# Substitutions in an antibody Fv against a TipAS domain

Target, a TipAS antibiotic-recognition domain-containing protein from Chitinimonas arctica: MYRQEPSVHQQTGIDPDMMAYIGRAASQFRLSIYARYLDETEMARMRQHYGQNAVEWPPLISQVRGLMASGAAADSPSARELADRWNQLSRPFAGDDAATRQKLRLAMQEAPELLHGTGIDQAMLDYVRAGISSPT

Starting Fv: VH: QVQLVQSGAEVKKPGASVKVSCKASGYTFTSYYMHWVRQAPGQGLEYMGWINPKDGNTNYAQKFQGRVTMTRDTSISTVYMEVRRLRSDDTAVYYCATAKNQLFVWGQGTLVTVSS VL: DIVMTQSPSSLSASVGDRVTITCRASQNVMNNLHWYQHEPGKAPKLLIYAASTLAGGVTSRFSGSGSGTDFTLTISTLQPEDFATYYCLQLLSDILTFGGGTKVDIK

Here is the predicted structure of the unmutated complex.
């Protein structure tokens, strides 16, 4: 269980503990949702890799959105290539274990608030998943 | 080791163009975006844009639209960044950067001096 | 493009001081914010990612807080090696943007 510092009680100024709590709450909010599904080993991996390759996500999201807007099929060569890169960038989160990935899939289905702040919406997830739905 | 090695310093006149190269090694070149950032003397860091080395797609910060072109040659794992119609305020150190693993790896920088 | 307003632009502090640097985004970027340390002649070094997560190998003297539009980098006990310029970077948009930088001079 996360050890909580008590909130400071002063009425007039910005409470330094409240400022740190708000920042942690934003990061901890997503982690708290994942913790409902993942065991402690999986959560430790998630914490270690959270934000890894973060600079790669904005261009990838922009390119996927562009393909969707152009009407390109999810199984087109360009869409599959971006989906493969999406998968590669997700592996530090998800690990290689199919059971862990299933838990993450369930978390995303049940807690759509996990997408807040990511630039990713459900239509985009469906598009990317369709691009890799028939591996051979 | 991931490395980005940039071409050497250049001196240009206003109105000319400059093309800076960035050669990547130690990772799969086409699997990661390449970003360009510059820093003018006494100024902060300024983001220029990105290129996807796999497909050649790019996007540029609004300030550079129409003057900057990024290209790549996958056979030598190299990205090029060209600034056209140079002005004296384009004098800067230009950096390429990629984010493989947990480290954001930067090139050593290329000083471009534009003097009349 | 999202504008990042960073303050102060420079400061002078003694070894041992607590230093606070702020960034404000022109729109909500949630936690899509990094902090970098930059020494002249060297490549920028990642300190904090996702607003508050310490990058690998970075001393715990550095901490980050905030979300949305208002962000803070704190150096708890300034050391001689912390002389540098610090930048925030937003990563919500595919056109990334840096704050103007904060030069920390150590007396």
């Amino acid at each position: 269980m996360y050890r909580q510092e008590p909130s400071v009680h002063q009425q007039t100024g910005i409470d330094p503990d409240m400022m740190a709590y708000i920042g942690r709450a934003a990061s901890q909010f997503r982690l708290s949702i994942y913790a409902r599904y993942l065991d402690e080993t999986e959560m430790a991996r998630m914490r270690q890799h959270y934000g890894q390759n973060a600079v790669e996500w904005p261009p990838l999201i922009s390119q996927v959105r562009g393909l969707m807007a152009s009407g390109a099929a999810a199984d087109s060569p360009s869409a599959r290539e971006l989906a493969d890169r999406w998968n590669q960038l997700s592996r530090p989160f998800a690990g290689d274990d199919a059971a862990t990935r299933q838990k993450l899939r369930l978390a995303m289905q049940e807690a759509p608030e996990l997408l807040h702040g990511t630039g990713i919406d459900q239509a985009m997830l469906d598009y990317v998943r369709a691009g890799i739905s028939s591996p051979t | 080791q991931v490395q980005l090695v940039q071409s050497g310093a250049e001196v240009k006149k206003p109105g000319a163009s400059v093309k800076v190269s960035c050669k990547a090694s130690g990772y799969t070149f086409t699997s990661y975006y390449m970003h360009w950032v510059r820093q003018a003397p006494g100024q902060g860091l300024e983001y220029m844009g990105w290129i996807n080395p796999k497909d050649g797609n790019t996007n540029y910060a609004q300030k550079f639209q129409g003057r900057v072109t990024m290209t790549r040659d996958t056979s030598i794992s190299t990205v090029y960044m060209e600034v056209r119609r140079l002005r004296s305020d384009d004098t800067a150190v230009y950096y390429c950067a990629t984010a493989k693993n947990q480290l954001f790896v930067w090139g050593q920088g290329t000083l471009v001096t534009v003097s009349s | 493009d999202i504008v990042m307003t960073q303050s102060p632009s420079s400061l002078s502090a003694s070894v041992g001081d607590r230093v606070t640097i702020t960034c404000r985004a022109s729109q909500n970027v949630m936690n899509n914010l990094h902090w970098y340390q930059h020494e002249p002649g060297k490549a920028p070094k990642l300190l904090i990612y996702a607003a508050s997560t310490l990058a690998g190998g970075v001393t715990s003297r550095f901490s980050g807080s905030g979300s949305g539009t208002d962000f803070t980098l704190t150096i708890s006990t300034l050391q001689p090696e912390d002389f540098a310029t610090y930048y925030c970077l937003q990563l919500l948009s595919d056109i990334l943007t840096f704050g103007g930088g904060t030069k920390v001079d150590i007396k």

The site centered on a helical stretch of the target from A54 to Q63, flanked by the Y50–N53 loop, with R30, E81, R85 and G117 around the edges. Heavy- and light-chain residues carry the prefixes H: and L:, while target residues have none. Numbering is sequential along each chain. All structures and binding effects here were computed, not measured.

## 1. H:A99Y/H:N101P/L:N31L/L:N32D

H:A99 rested against V55, and the backbone of H:N101 hydrogen-bonded to N53. L:N31 bonded to R30, and L:N32 to the G117 backbone. Predicted affinity was far lower than for the starting Fv, and no reliable pose emerged. Tyrosine may have crowded V55, and proline lacks a backbone NH, but neither could be singled out.

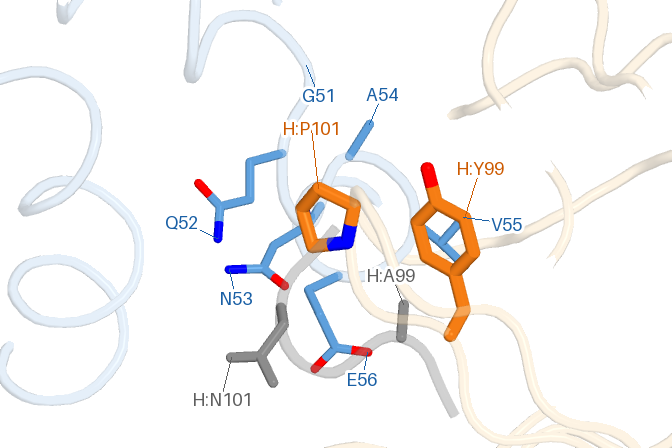
H:A99Y/H:N101P superposed near N53, V55 and E56, with old side chains gray, new ones orange and target residues blue. Only one of the repeated predictions is pictured each time, with dashes for its possible hydrogen bonds; some don't hold up in repeat predictions, and the text doesn't count them.

## 2. H:Y33L

H:Y33, in CDR-H1, lay against E56, P59, L60, Q63 and R85, hydrogen-bonding to Q63 and, through its backbone, to E56. After this substitution, the binder was expected to bind much more loosely. The complex could not be modelled with confidence. Leucine probably could not cover the surface that the flat ring had spanned.

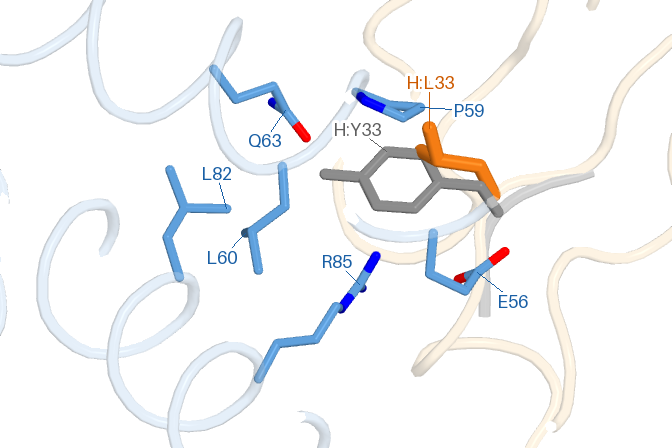
H:Y33L superposed near P59, L60 and Q63.

## 3. H:Y33I/L:Y49F

This design changed the same central tyrosine along with framework residue L:Y49, which touched Y50 and G51 and bonded to the Y50 backbone. The pair was predicted to be strongly unfavorable for binding, leaving no dependable pose. Losing the H:Y33 ring may have been enough, so the light-chain hydroxyl's importance stayed unclear.

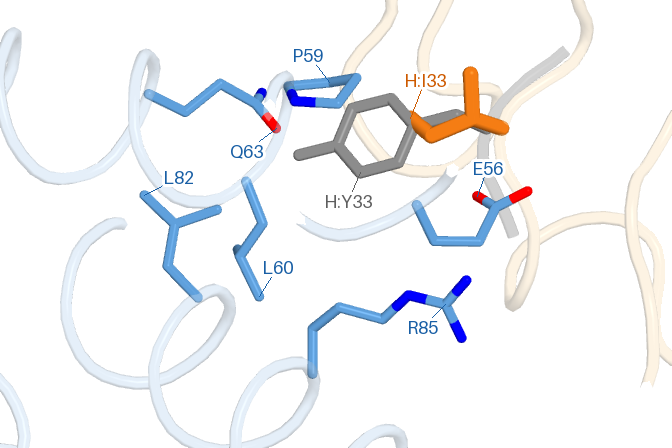
H:Y33I with P59, L60 and Q63.

## 4. H:H35K/L:L92Y

H:H35 sat against V55, while L:L92 only grazed P58 and G117. With both substitutions in place, the binder was predicted to underperform the working design badly. Its placement was uncertain. A charged lysine would plausibly suit the nonpolar V55 poorly, though the bulky tyrosine could also have interfered.

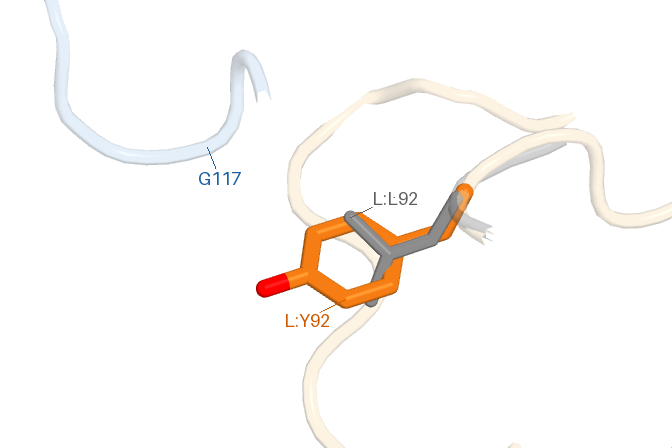
L:L92Y superposed near G117.

## 5. H:H35F/L:L91V

H:H35 and L:L91 both contacted V55, one from each chain. The variant's modelled interaction lost a great deal of strength, and no convincing pose was found. Both new residues were hydrophobic, which suggested that shape or histidine's polar nitrogens also mattered here.

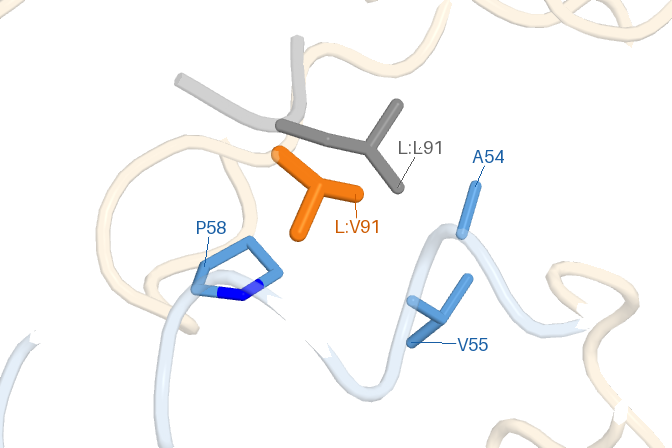
L:L91V superposed near A54, V55 and P58.

## 6. L:L92V

L:L92, in CDR-L3, made only glancing contact with P58 and G117. With valine there, the binder was predicted to grip the target worse. Only the brush with P58 remained. So small a contact change explained little, although branching close to the backbone may have strained the loop.

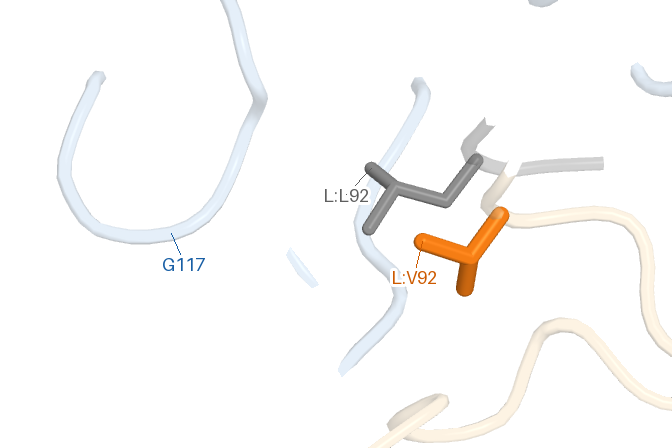
L:L92V with G117.

## 7. L:N31D

L:N31, in CDR-L1, hydrogen-bonded to R30. The variant's predicted affinity was higher, and it became the working design.

The aspartate lay against S27, while H:N57 lost most of its contact with Q63. A negative charge near R30 was the likely benefit. This model showed no salt bridge, but later ones carrying L:D31 did, along with a hydrogen bond to Y50.

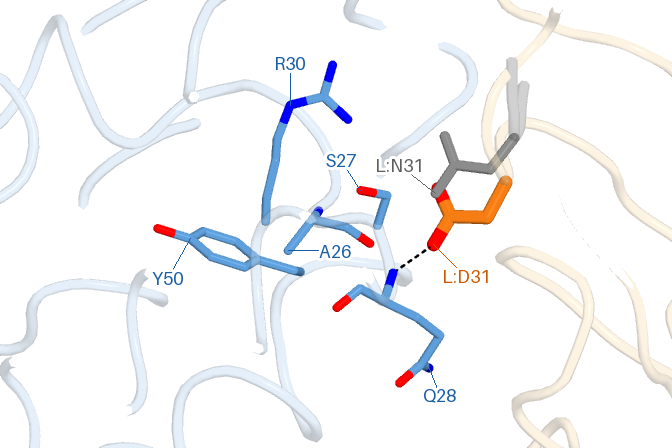
L:N31D with S27, R30 and Y50.

## 8. H:N57D/H:K100I/L:Y49N/L:D94Y

H:N57 skimmed Q63, and H:K100 had no consistent target contact. L:Y49 touched G51, while L:D94 met P58 and hydrogen-bonded to S62. After these substitutions, the binder was predicted to bind far more loosely, with no trustworthy pose. Removing one ring and adding another may have spoiled the light chain's fit, but the cause was not isolated.

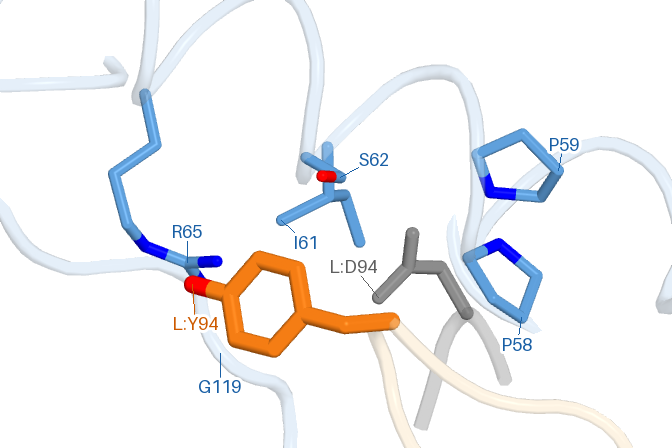
L:D94Y superposed near P58, S62 and R65.

## 9. H:F104V/L:L96F

H:F104 had no stable target contact in the working design, and L:L96 just reached V55. The pair was predicted to be favorable for binding and was carried forward.

L:F96 packed against V55 and P58, whereas H:V104 stayed clear of the target. H:N57 regained Q63, H:Q102 reached V55 and L:D94 reached P59, although H:Y33 lost its backbone bond to E56. The new ring probably filled space over the nonpolar patch, but it was not tested alone.

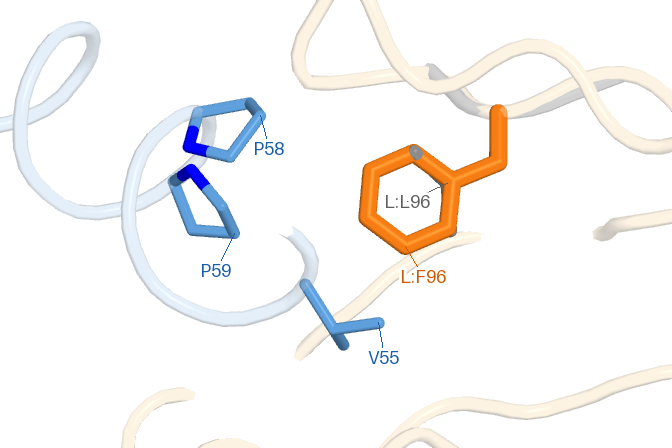
L:L96F superposed near V55, P58 and P59.

## 10. H:W50V/L:L91Y

H:W50, in CDR-H2, covered P59 and Q63, and L:L91 touched A54 and V55. With these substitutions in place, the binder fell far short of the working design in the prediction. No pose was well supported. Valine may have left a gap over P59, and tyrosine may have overfilled the space beside V55.

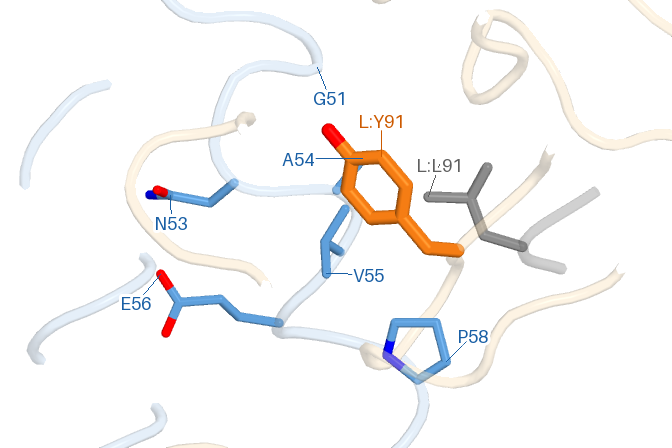
L:L91Y superposed near A54, V55 and P58.

## 11. H:Y32M/H:Y33G/L:D31L/L:F96P

H:Y32 leaned on E56, and H:Y33 on P59, L60 and Q63. L:D31 paired with R30 and bonded to Y50, while L:F96 covered V55 and P58. The computed interaction was much weaker than the working design's, and the pose was unresolved. Stripping out three rings and a salt bridge probably removed too much of the interface.

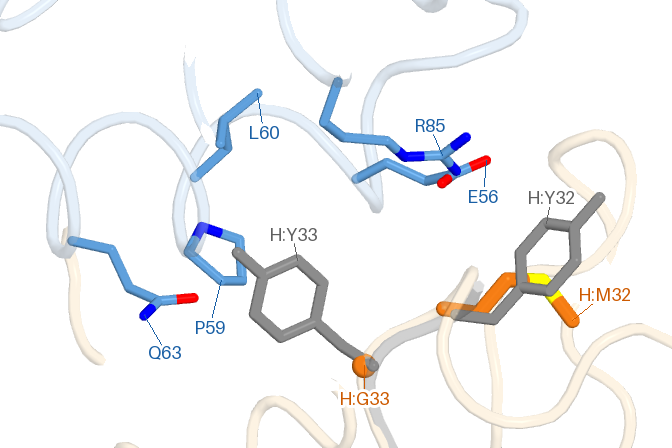
H:Y32M/H:Y33G superposed near E56, P59 and Q63.

## 12. H:M34I

H:M34, in CDR-H1, had no lasting contact with the target. With isoleucine, the binder was predicted to grip about the same, and the working design kept methionine. Isoleucine made no steady contact either, consistent with a conservative swap at a position that usually faces the antibody's core.

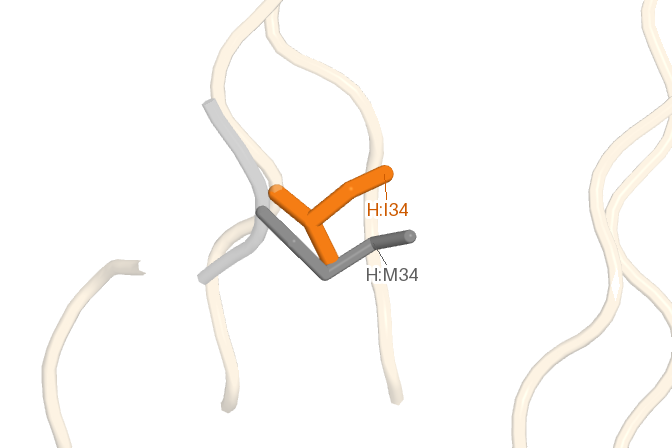
H:M34I, with no target residue close enough to draw.

## 13. H:W50I/L:Y49Q/L:L91M/L:D94S

H:W50 contacted P59 and Q63, and L:Y49 contacted G51 and Q52. L:L91 met A54 and V55, while L:D94 met P58, P59 and S62. Predicted affinity was far lower than for the working design.

The Fv adopted a different pose. H:I50 grazed A69, L:M91 touched S70, L:S94 touched R65, and L:Q49 found no steady partner. Losing several anchors together probably let it slip from its original position.

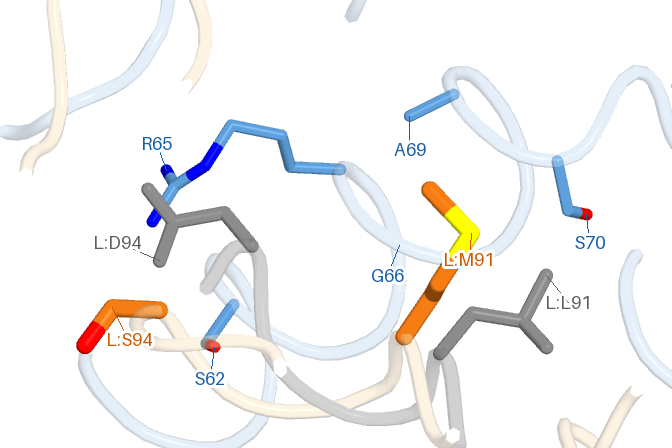
L:L91M/L:D94S superposed near R65, A69 and S70.

## 14. H:A99G/H:L103D/H:V104F/L:L92G

In CDR-H3, H:A99 grazed V55 and E56, H:L103 packed against V55, and H:V104 had no steady contact. L:L92 brushed P58 and G117. After these substitutions, the binder was predicted to bind tighter, and this became the working design.

H:G99 made a backbone hydrogen bond to E56, and the restored H:F104 packed against V55. H:D103 only skimmed V55, and L:G92 had no steady contact. H:Y33 recovered its packing and backbone bond with E56, and H:N101 bonded backbone to backbone with N53. The contacts of H:Q102 with V55, L:D31 with S27 and L:L91 with A54 disappeared.

Glycine may have let CDR-H3 settle closer to the helix, though no single substitution could be credited.

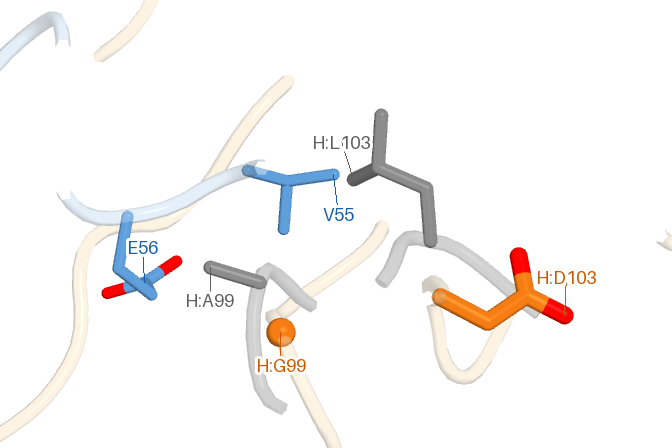
H:A99G/H:L103D superposed near V55 and E56.

## 15. H:Y33F/L:D94E

Besides its packing, H:Y33 hydrogen-bonded to Q63 and the L60 backbone. L:D94 touched P58 and bonded to S62. The pair was predicted to be neutral for binding and was not kept.

H:F33 lost those two bonds but retained the packing and its backbone bond to E56. L:E94 still touched S62, without the hydrogen bond or the P58 contact. Unless the changes offset each other, the ring at H:33 mattered more than its hydroxyl.

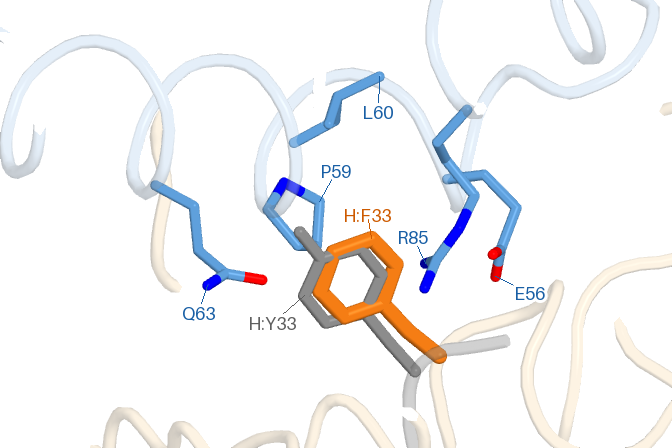
H:Y33F with E56, P59, L60 and Q63.

## 16. H:Y33R/H:Q102L

H:Y33 spanned E56, P59, L60 and Q63, and H:Q102 lay against G51 and Q52. With both replaced, the binder was predicted to underperform the working design by a wide margin. No credible pose was obtained. Despite the nearby E56, arginine was probably a poor substitute for a ring over P59 and L60, though leucine may have contributed.

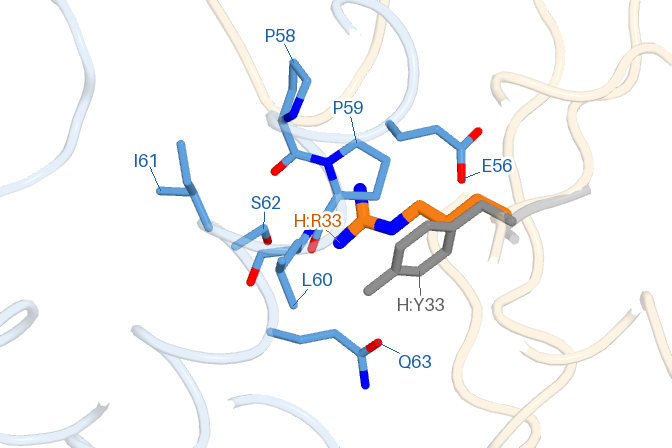
H:Y33R superposed near E56, P59 and L60.

## What the predictions favor at this site

Design 14 was the best overall, with a confidently modelled interface and far better predicted binding than the start. It carried H:A99G/H:L103D/L:N31D/L:L92G/L:L96F, with H:F104 back to its original identity.

Final Fv: VH: QVQLVQSGAEVKKPGASVKVSCKASGYTFTSYYMHWVRQAPGQGLEYMGWINPKDGNTNYAQKFQGRVTMTRDTSISTVYMEVRRLRSDDTAVYYCATGKNQDFVWGQGTLVTVSS VL: DIVMTQSPSSLSASVGDRVTITCRASQNVMDNLHWYQHEPGKAPKLLIYAASTLAGGVTSRFSGSGSGTDFTLTISTLQPEDFATYYCLQLGSDIFTFGGGTKVDIK

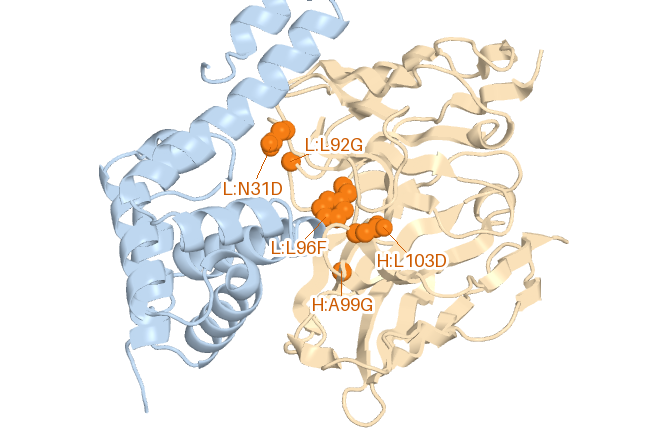
The final complex, with the target pale blue, the binder pale orange and side chains that differ from the start as orange spheres.

The predictions favored aromatic and nonpolar cover for the target's central helix: tyrosine or phenylalanine at H:33 over P59 and L60, H:W50 over P59 and Q63, and L:F96, L:L91 and H:F104 around V55 and P58. The best model paired E56 with H:H35 and the backbones of H:Y33 and H:G99, which suggested keeping H:99 small.

Polar partners suited the rim. The clearest case was aspartate at L:31 near R30. H:N52 and H:D55 bonded to Q63, and L:D94 to S62, although that last bond appeared dispensable.

The main thing to avoid was a nonaromatic residue at H:33, followed by valine at L:92. Designs replacing H:H35, H:W50, L:Y49 or L:L91 also had much weaker predicted binding, but always carried other substitutions, so those warnings were less certain.